Designing a minibinder against a Pseudomonadota toxin

A tryptophan on one helix marks the binding site of the target, a toxin from Pseudomonadota, and the starting 84-residue minibinder lays its own first helix against this ring. All structures and binding effects described here come from computation, not from experiment.

Target sequence: MTRNFKLTPVAKEDLRSIWIYSFQNWGEAQADKYVTEIYNRFEWLADNPQIGKQRDDVEQGYFCFMQGSHLIFYICEGADIHIIGVLHKSMDVLNYFDS

Starting binder: RSSLSRRVRELLREADGVLERIFGDIEIVDPPYSAKTYRQIRRASYASRRAIMGAVFALAGADPADFDAFFDALNADFDAWFDA

The tryptophan is the target's Trp19. Beyond it, the binder's Phe23 sits in a hydrophobic pocket, the following loop pairs with a target strand, and helix 2 runs from the target's Glu59 toward its Tyr21. Helix 3 lies near the target's Val10. Every mutation is made in the binder, and each trial is compared with the best design so far.

1. I22V leaves predicted binding about the same. In helix 1, valine rests against the target's Val35 and Tyr39 just as isoleucine does, which suggests that the extra carbon adds little. The starting design is retained.

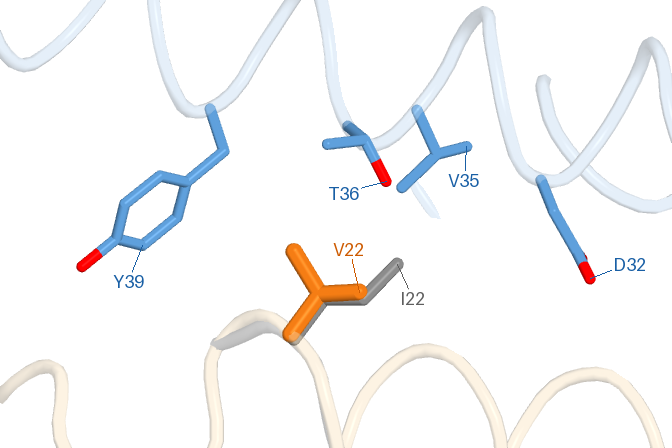
I22V beside the target's Val35 and Tyr39, with the old side chain gray, the new one orange and target residues blue. Dashes in these pictures mark polar contacts in a single prediction; the discussion ignores those that don't recur across predictions.

2. Q40A, A47D and M53L, all in helix 2, are predicted to improve binding. Gln40 contacts the target's Phe97, whereas the smaller alanine meets both Tyr96 and Phe97, perhaps letting the helix settle against these rings. Asp47 turns a glancing contact with the target's Tyr96 into packing and a hydrogen bond, and Leu53 takes over methionine's contact with the target's Ile20. Their separate contributions are unknown, and all three are carried forward.

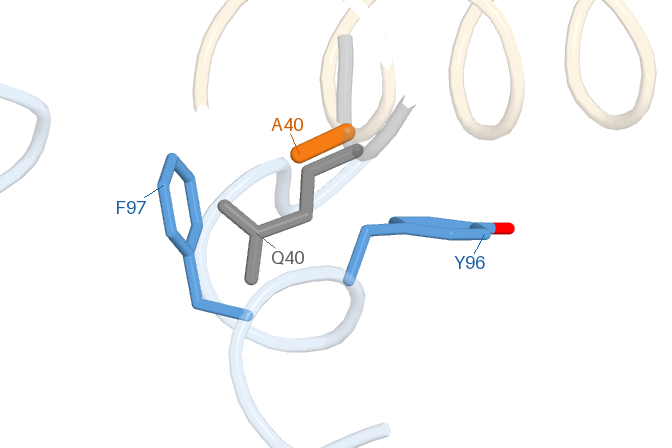
Q40A with the target's Tyr96 and Phe97.

3. K36A, R43I and F78Y together are predicted to impair binding. In helix 2, alanine gives up most of lysine's contact with the target's Phe97, while isoleucine, like arginine, lies against the target's Tyr96. In helix 3, Phe78 covers the target's Pro9, Val10 and Glu13, but tyrosine only grazes Val10. Lost packing may be responsible, though no single mutation can be blamed. The set is discarded.

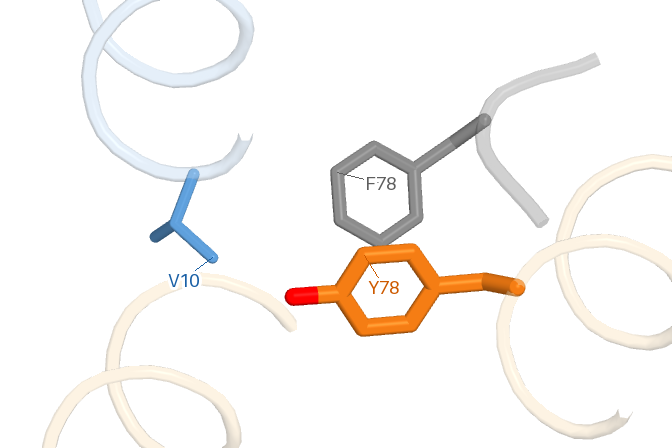
F78Y near the target's Val10, with the old binder laid onto the new pose.

4. With S48T and F78V, predicted binding hardly changes. Serine and threonine at position 48 of helix 2 both merely brush the target's His88 and Met91. Val78 still reaches the target's Glu13 but loses Pro9 and Val10, so the ring's packing there appears dispensable. Neither mutation is kept.

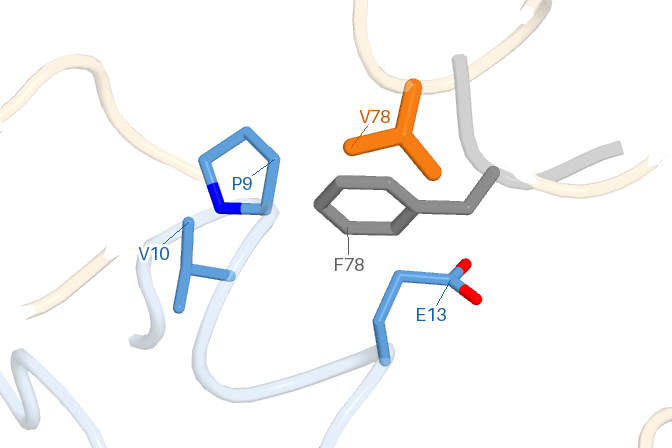
F78V with the target's Pro9, Val10 and Glu13.

5. P32Q and Y38M have no clear effect on predicted binding. In the loop, glutamine loses proline's contact with the target's Ile75. In helix 2, methionine preserves tyrosine's packing against the target's Ile84, but not its contact with Thr8 and Val10 or its hydrogen bond to the Val10 backbone. These interactions seem to count for little, and the best design so far stands.

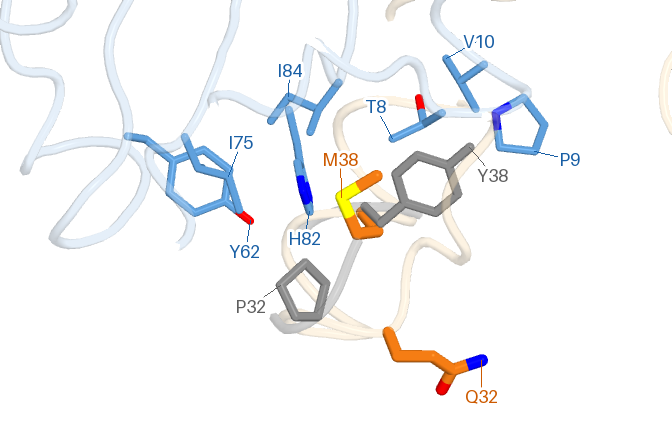
Y38M and P32Q among the target's Thr8, Val10, Ile75 and Ile84.

6. L19S, D30E and Y38H are predicted to impair binding severely. Leu19 in helix 1 lies against the target's Leu15 and Arg16, and the small, polar serine reaches neither. The binder's nearby Phe23 also loses the target's Phe5 and Leu7. Glu30 only skims the target from the loop, where aspartate has no stable contact, and His38 loses all of tyrosine's interactions. Disruption of the hydrophobic cluster around Leu19 is a plausible cause, although that mutation is not tested alone. All three are dropped.

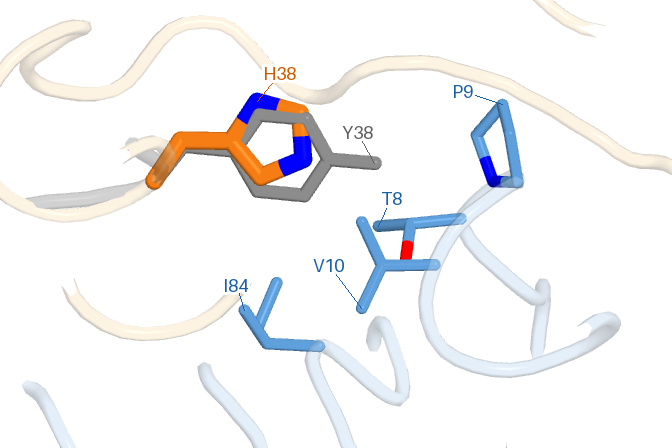
Y38H with the target's Thr8, Pro9, Val10 and Ile84.

7. T37G alone is predicted to improve binding. Near the start of helix 2, threonine hydrogen-bonds to the target's Glu59 and packs against Glu59, Tyr62 and Phe97. Glycine gives up that packing and bonds to Glu59 through its backbone, while the binder's Ile41 gains contact with the target's Phe73. Removing the side chain may let the helix seat more snugly. Gly37 joins the best design so far.

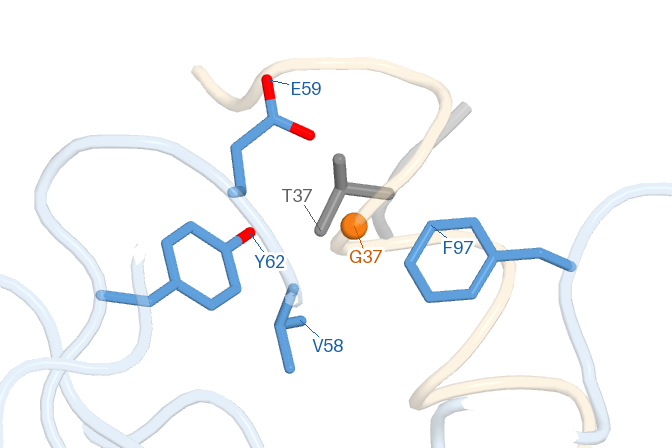
T37G with the target's Val58, Glu59, Tyr62 and Phe97.

8. For E27V, I41Y and A44V, the prediction is a large impairment of binding. Val27 keeps the loop's backbone pairing with the target's Leu7 but cannot form glutamate's salt bridge to Lys6. In helix 2, Tyr41 leaves the target's Tyr62, reaches Val10, Gly85 and Leu87, and hydrogen-bonds to Asp14 and the Val86 backbone. Val44 adds the target's Val93 to alanine's partners, Leu87 and Tyr96. Despite these gains, the extra bulk may displace the binder, whose Phe23 and Ile26 lose the target's Leu7 and Phe5, respectively. The missing salt bridge could also matter. None is adopted.

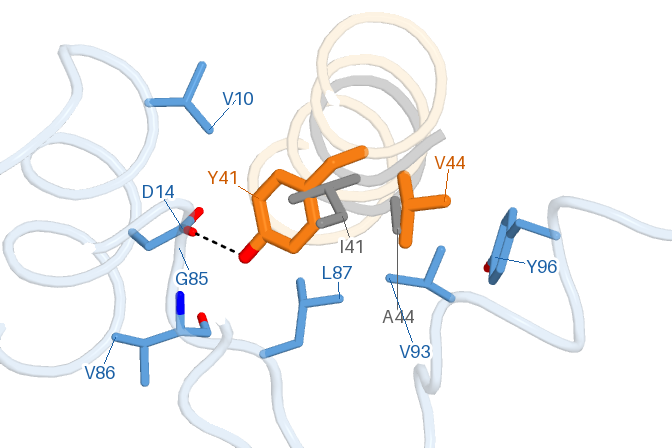
I41Y and A44V with the target's Asp14, Leu87, Val93 and Tyr96.

9. A35D with W81P is predicted to improve binding. Just before helix 2, Ala35 has no lasting contact, whereas aspartate packs against the target's Glu59 and Tyr62 and hydrogen-bonds to the latter. Near the binder's C-terminus, proline gives up tryptophan's contact with the target's Pro9. The new hydrogen bond may outweigh repulsion between Asp35 and the target's Glu59, but the proline could contribute too. Both are carried forward.

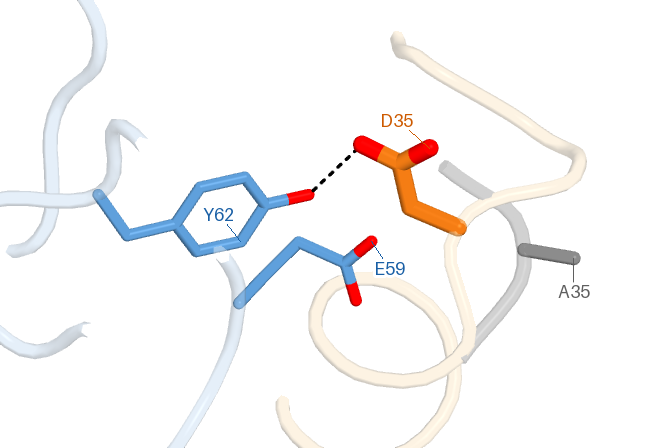
A35D with the target's Glu59 and Tyr62.

10. L11I and I52T leave predicted binding essentially level. In helix 1, isoleucine keeps leucine's contact with the target's Phe23 and exchanges Trp19 for Ile20. In helix 2, Thr52 still meets the target's Tyr21 but no longer Ser17. Both positions seem to tolerate modest changes in shape, and the pair is set aside.

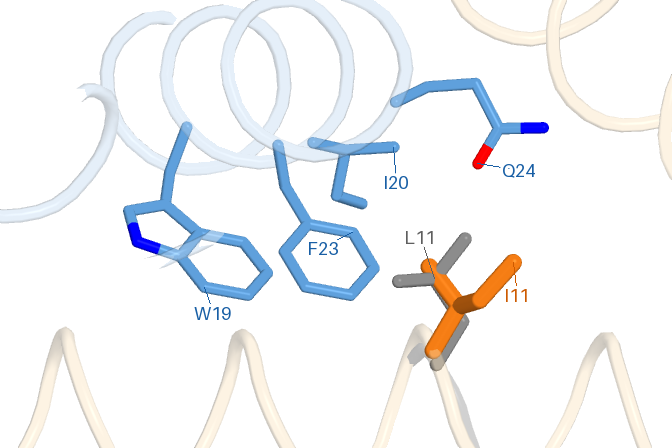
L11I with the target's Trp19, Ile20, Phe23 and Gln24.

11. Binding is predicted to be impaired by V29R and A40S. In the loop, arginine preserves valine's backbone pairing with the target's Leu7 and adds a salt bridge to Glu77, but brings positive charge close to the target's Lys6. Ser40 keeps alanine's aromatic neighbors and adds a hydrogen bond to the target's Val93 backbone. Meanwhile, the binder's Glu27 and Arg49 lose their salt bridges to the target's Lys6 and Asp14. The new polar interactions may not repay these losses, and both mutations are dropped.

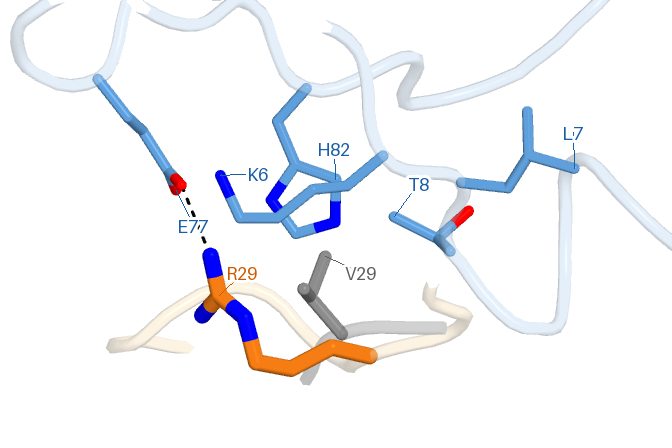
V29R with the target's Lys6, Leu7, Glu77 and His82.

12. D35S makes little difference to predicted binding. Serine retains aspartate's hydrogen bond to the target's Tyr62, adds one to Glu59 and removes the like-charge pairing, but loses the packing against both. A short hydrogen-bonding side chain appears sufficient here, charged or not. Asp35 stays.

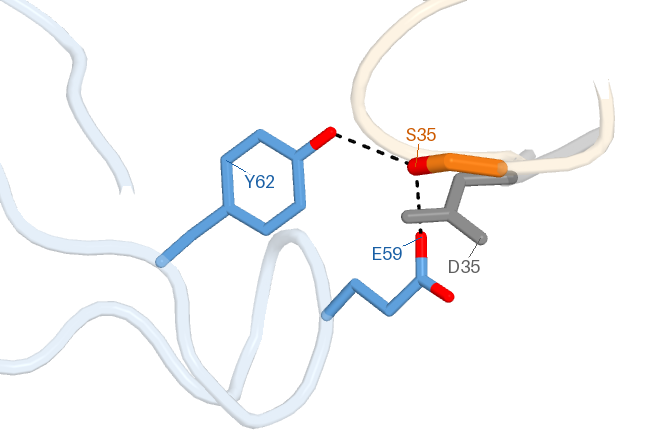
D35S with the target's Glu59 and Tyr62.

13. D47V is predicted neither to improve nor to impair binding. Valine forfeits aspartate's hydrogen bond to the target's Tyr96, but still lies against that ring and also reaches Met91. Nonpolar contact may compensate, so the bond does not look essential. Asp47 is retained.

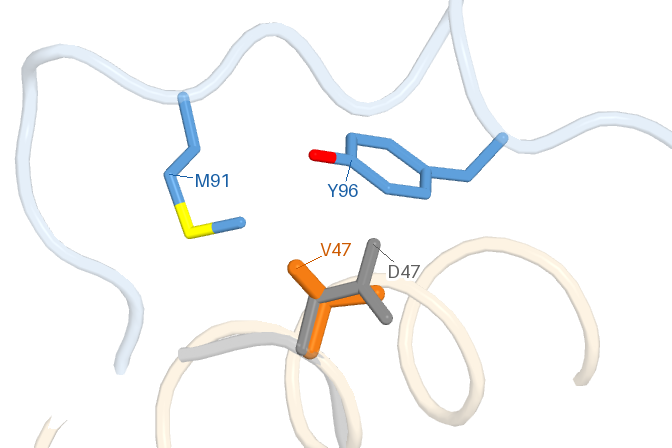
D47V with the target's Met91 and Tyr96.

14. After R42Y, predicted binding is much as before. Arginine in helix 2 only grazes the target's Val10, while tyrosine packs against it. As in trials 4 and 5, covering this valine seems to matter little. The mutation is not kept.

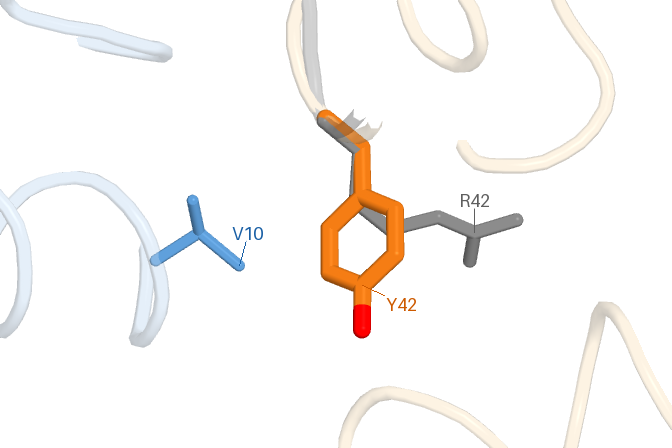
R42Y beside the target's Val10.

15. E14R, I22L and F78H produce no appreciable shift in predicted binding. In helix 1, Arg14 stays against the target's Trp19 and replaces glutamate's like-charge approach to Glu28 with a salt bridge. Leu22 keeps the target's Val35 but loses Tyr39, and His78 has none of phenylalanine's contacts. Gains and losses may cancel, or each may be small. The best design so far is unchanged.

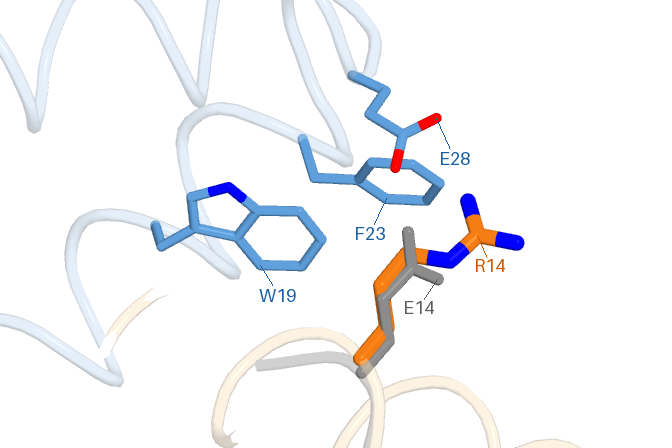
E14R with the target's Trp19, Phe23 and Glu28.

16. F78E on its own leaves predicted binding about where it is. Glutamate makes no stable contact, abandoning the target's Pro9, Val10 and Glu13. This supports the inference that position 78 contributes little, and makes its lost packing an unlikely explanation for trial 3. Phe78 remains.

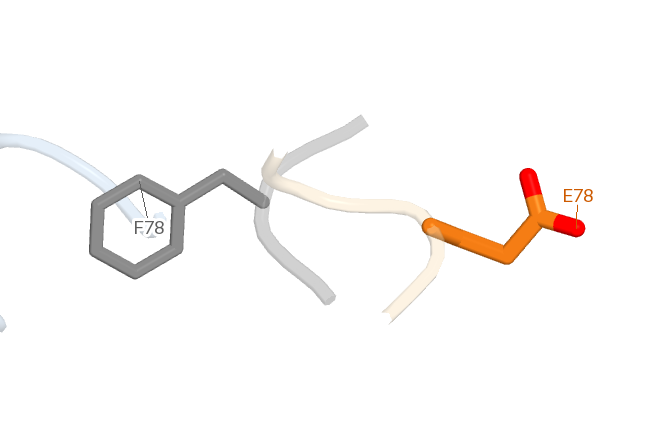
F78E, with the old binder laid onto the new pose and no target residue close enough to draw.

17. P32W is predicted to impair binding. Proline now only brushes the target's Tyr62, Ile75 and Ile84, and tryptophan finds no steady partner. Elsewhere, the binder's Asp35 loses its packing on the target's Tyr62, and its Arg49 parts from the target's Asp14 and Ser17. Since glutamine is tolerated in trial 5, the bulky ring may be disturbing the loop and helix 2. Pro32 stays.

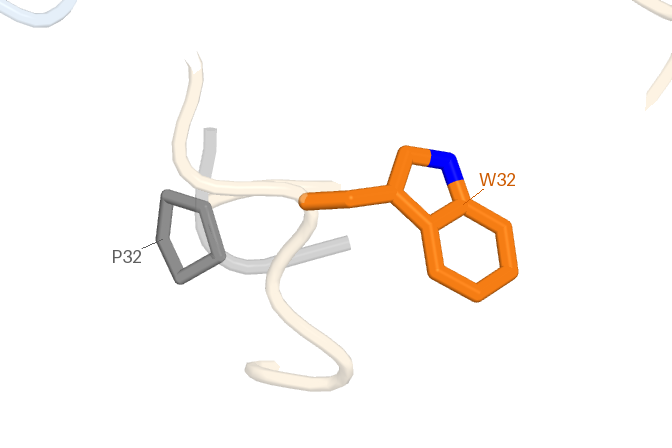
P32W, with the old binder laid onto the new pose and no target residue near enough to show.

The best design overall comes from trial 9 and carries A35D, T37G, Q40A, A47D, M53L and W81P. It is predicted to bind far better than the starting design, with a confidently modelled interface.

Final binder: RSSLSRRVRELLREADGVLERIFGDIEIVDPPYSDKGYRAIRRASYDSRRAILGAVFALAGADPADFDAFFDALNADFDAPFDA

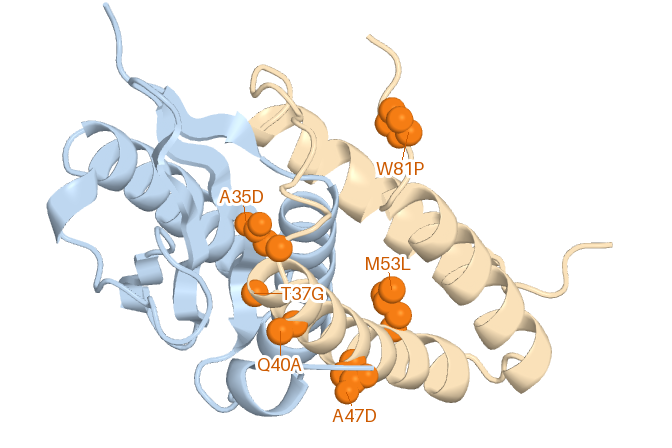
The final complex, with the target pale blue, the binder pale orange and side chains that differ from the start as orange spheres.

The predictions favor a binder with an intact hydrophobic core contact: Leu19 against the target's Leu15, and Phe23 among the target's Phe5, Leu7, Leu15, Val35, Tyr39 and Phe42, flanked by aliphatic residues at binder positions 22 and 26. Helix 1 covers the target's Trp19, and binder residues 27 and 29 pair with the Leu7 backbone. The favored design also keeps salt bridges from its Asp16, Glu27 and Arg49 to the target's Arg16, Lys6 and Asp14.

Along helix 2, the predictions favor compact side chains. Glycine at 37, beside the target's Glu59, is the only gain traced to a single mutation. It is accompanied by a short hydrogen-bonding residue at 35 for the target's Tyr62, alanines at 40 and 44 against Tyr96, and isoleucine at 41 against Phe73 and Ile84. Binder positions 42, 47 and 78 accept quite different chemistry.

The predictions argue against tryptophan at binder position 32. Less certainly, because these changes come in combinations, they disfavor a small polar residue at 19, added bulk at 41 and 44, and loop mutations that remove an acid or add a base beside the target's Lys6.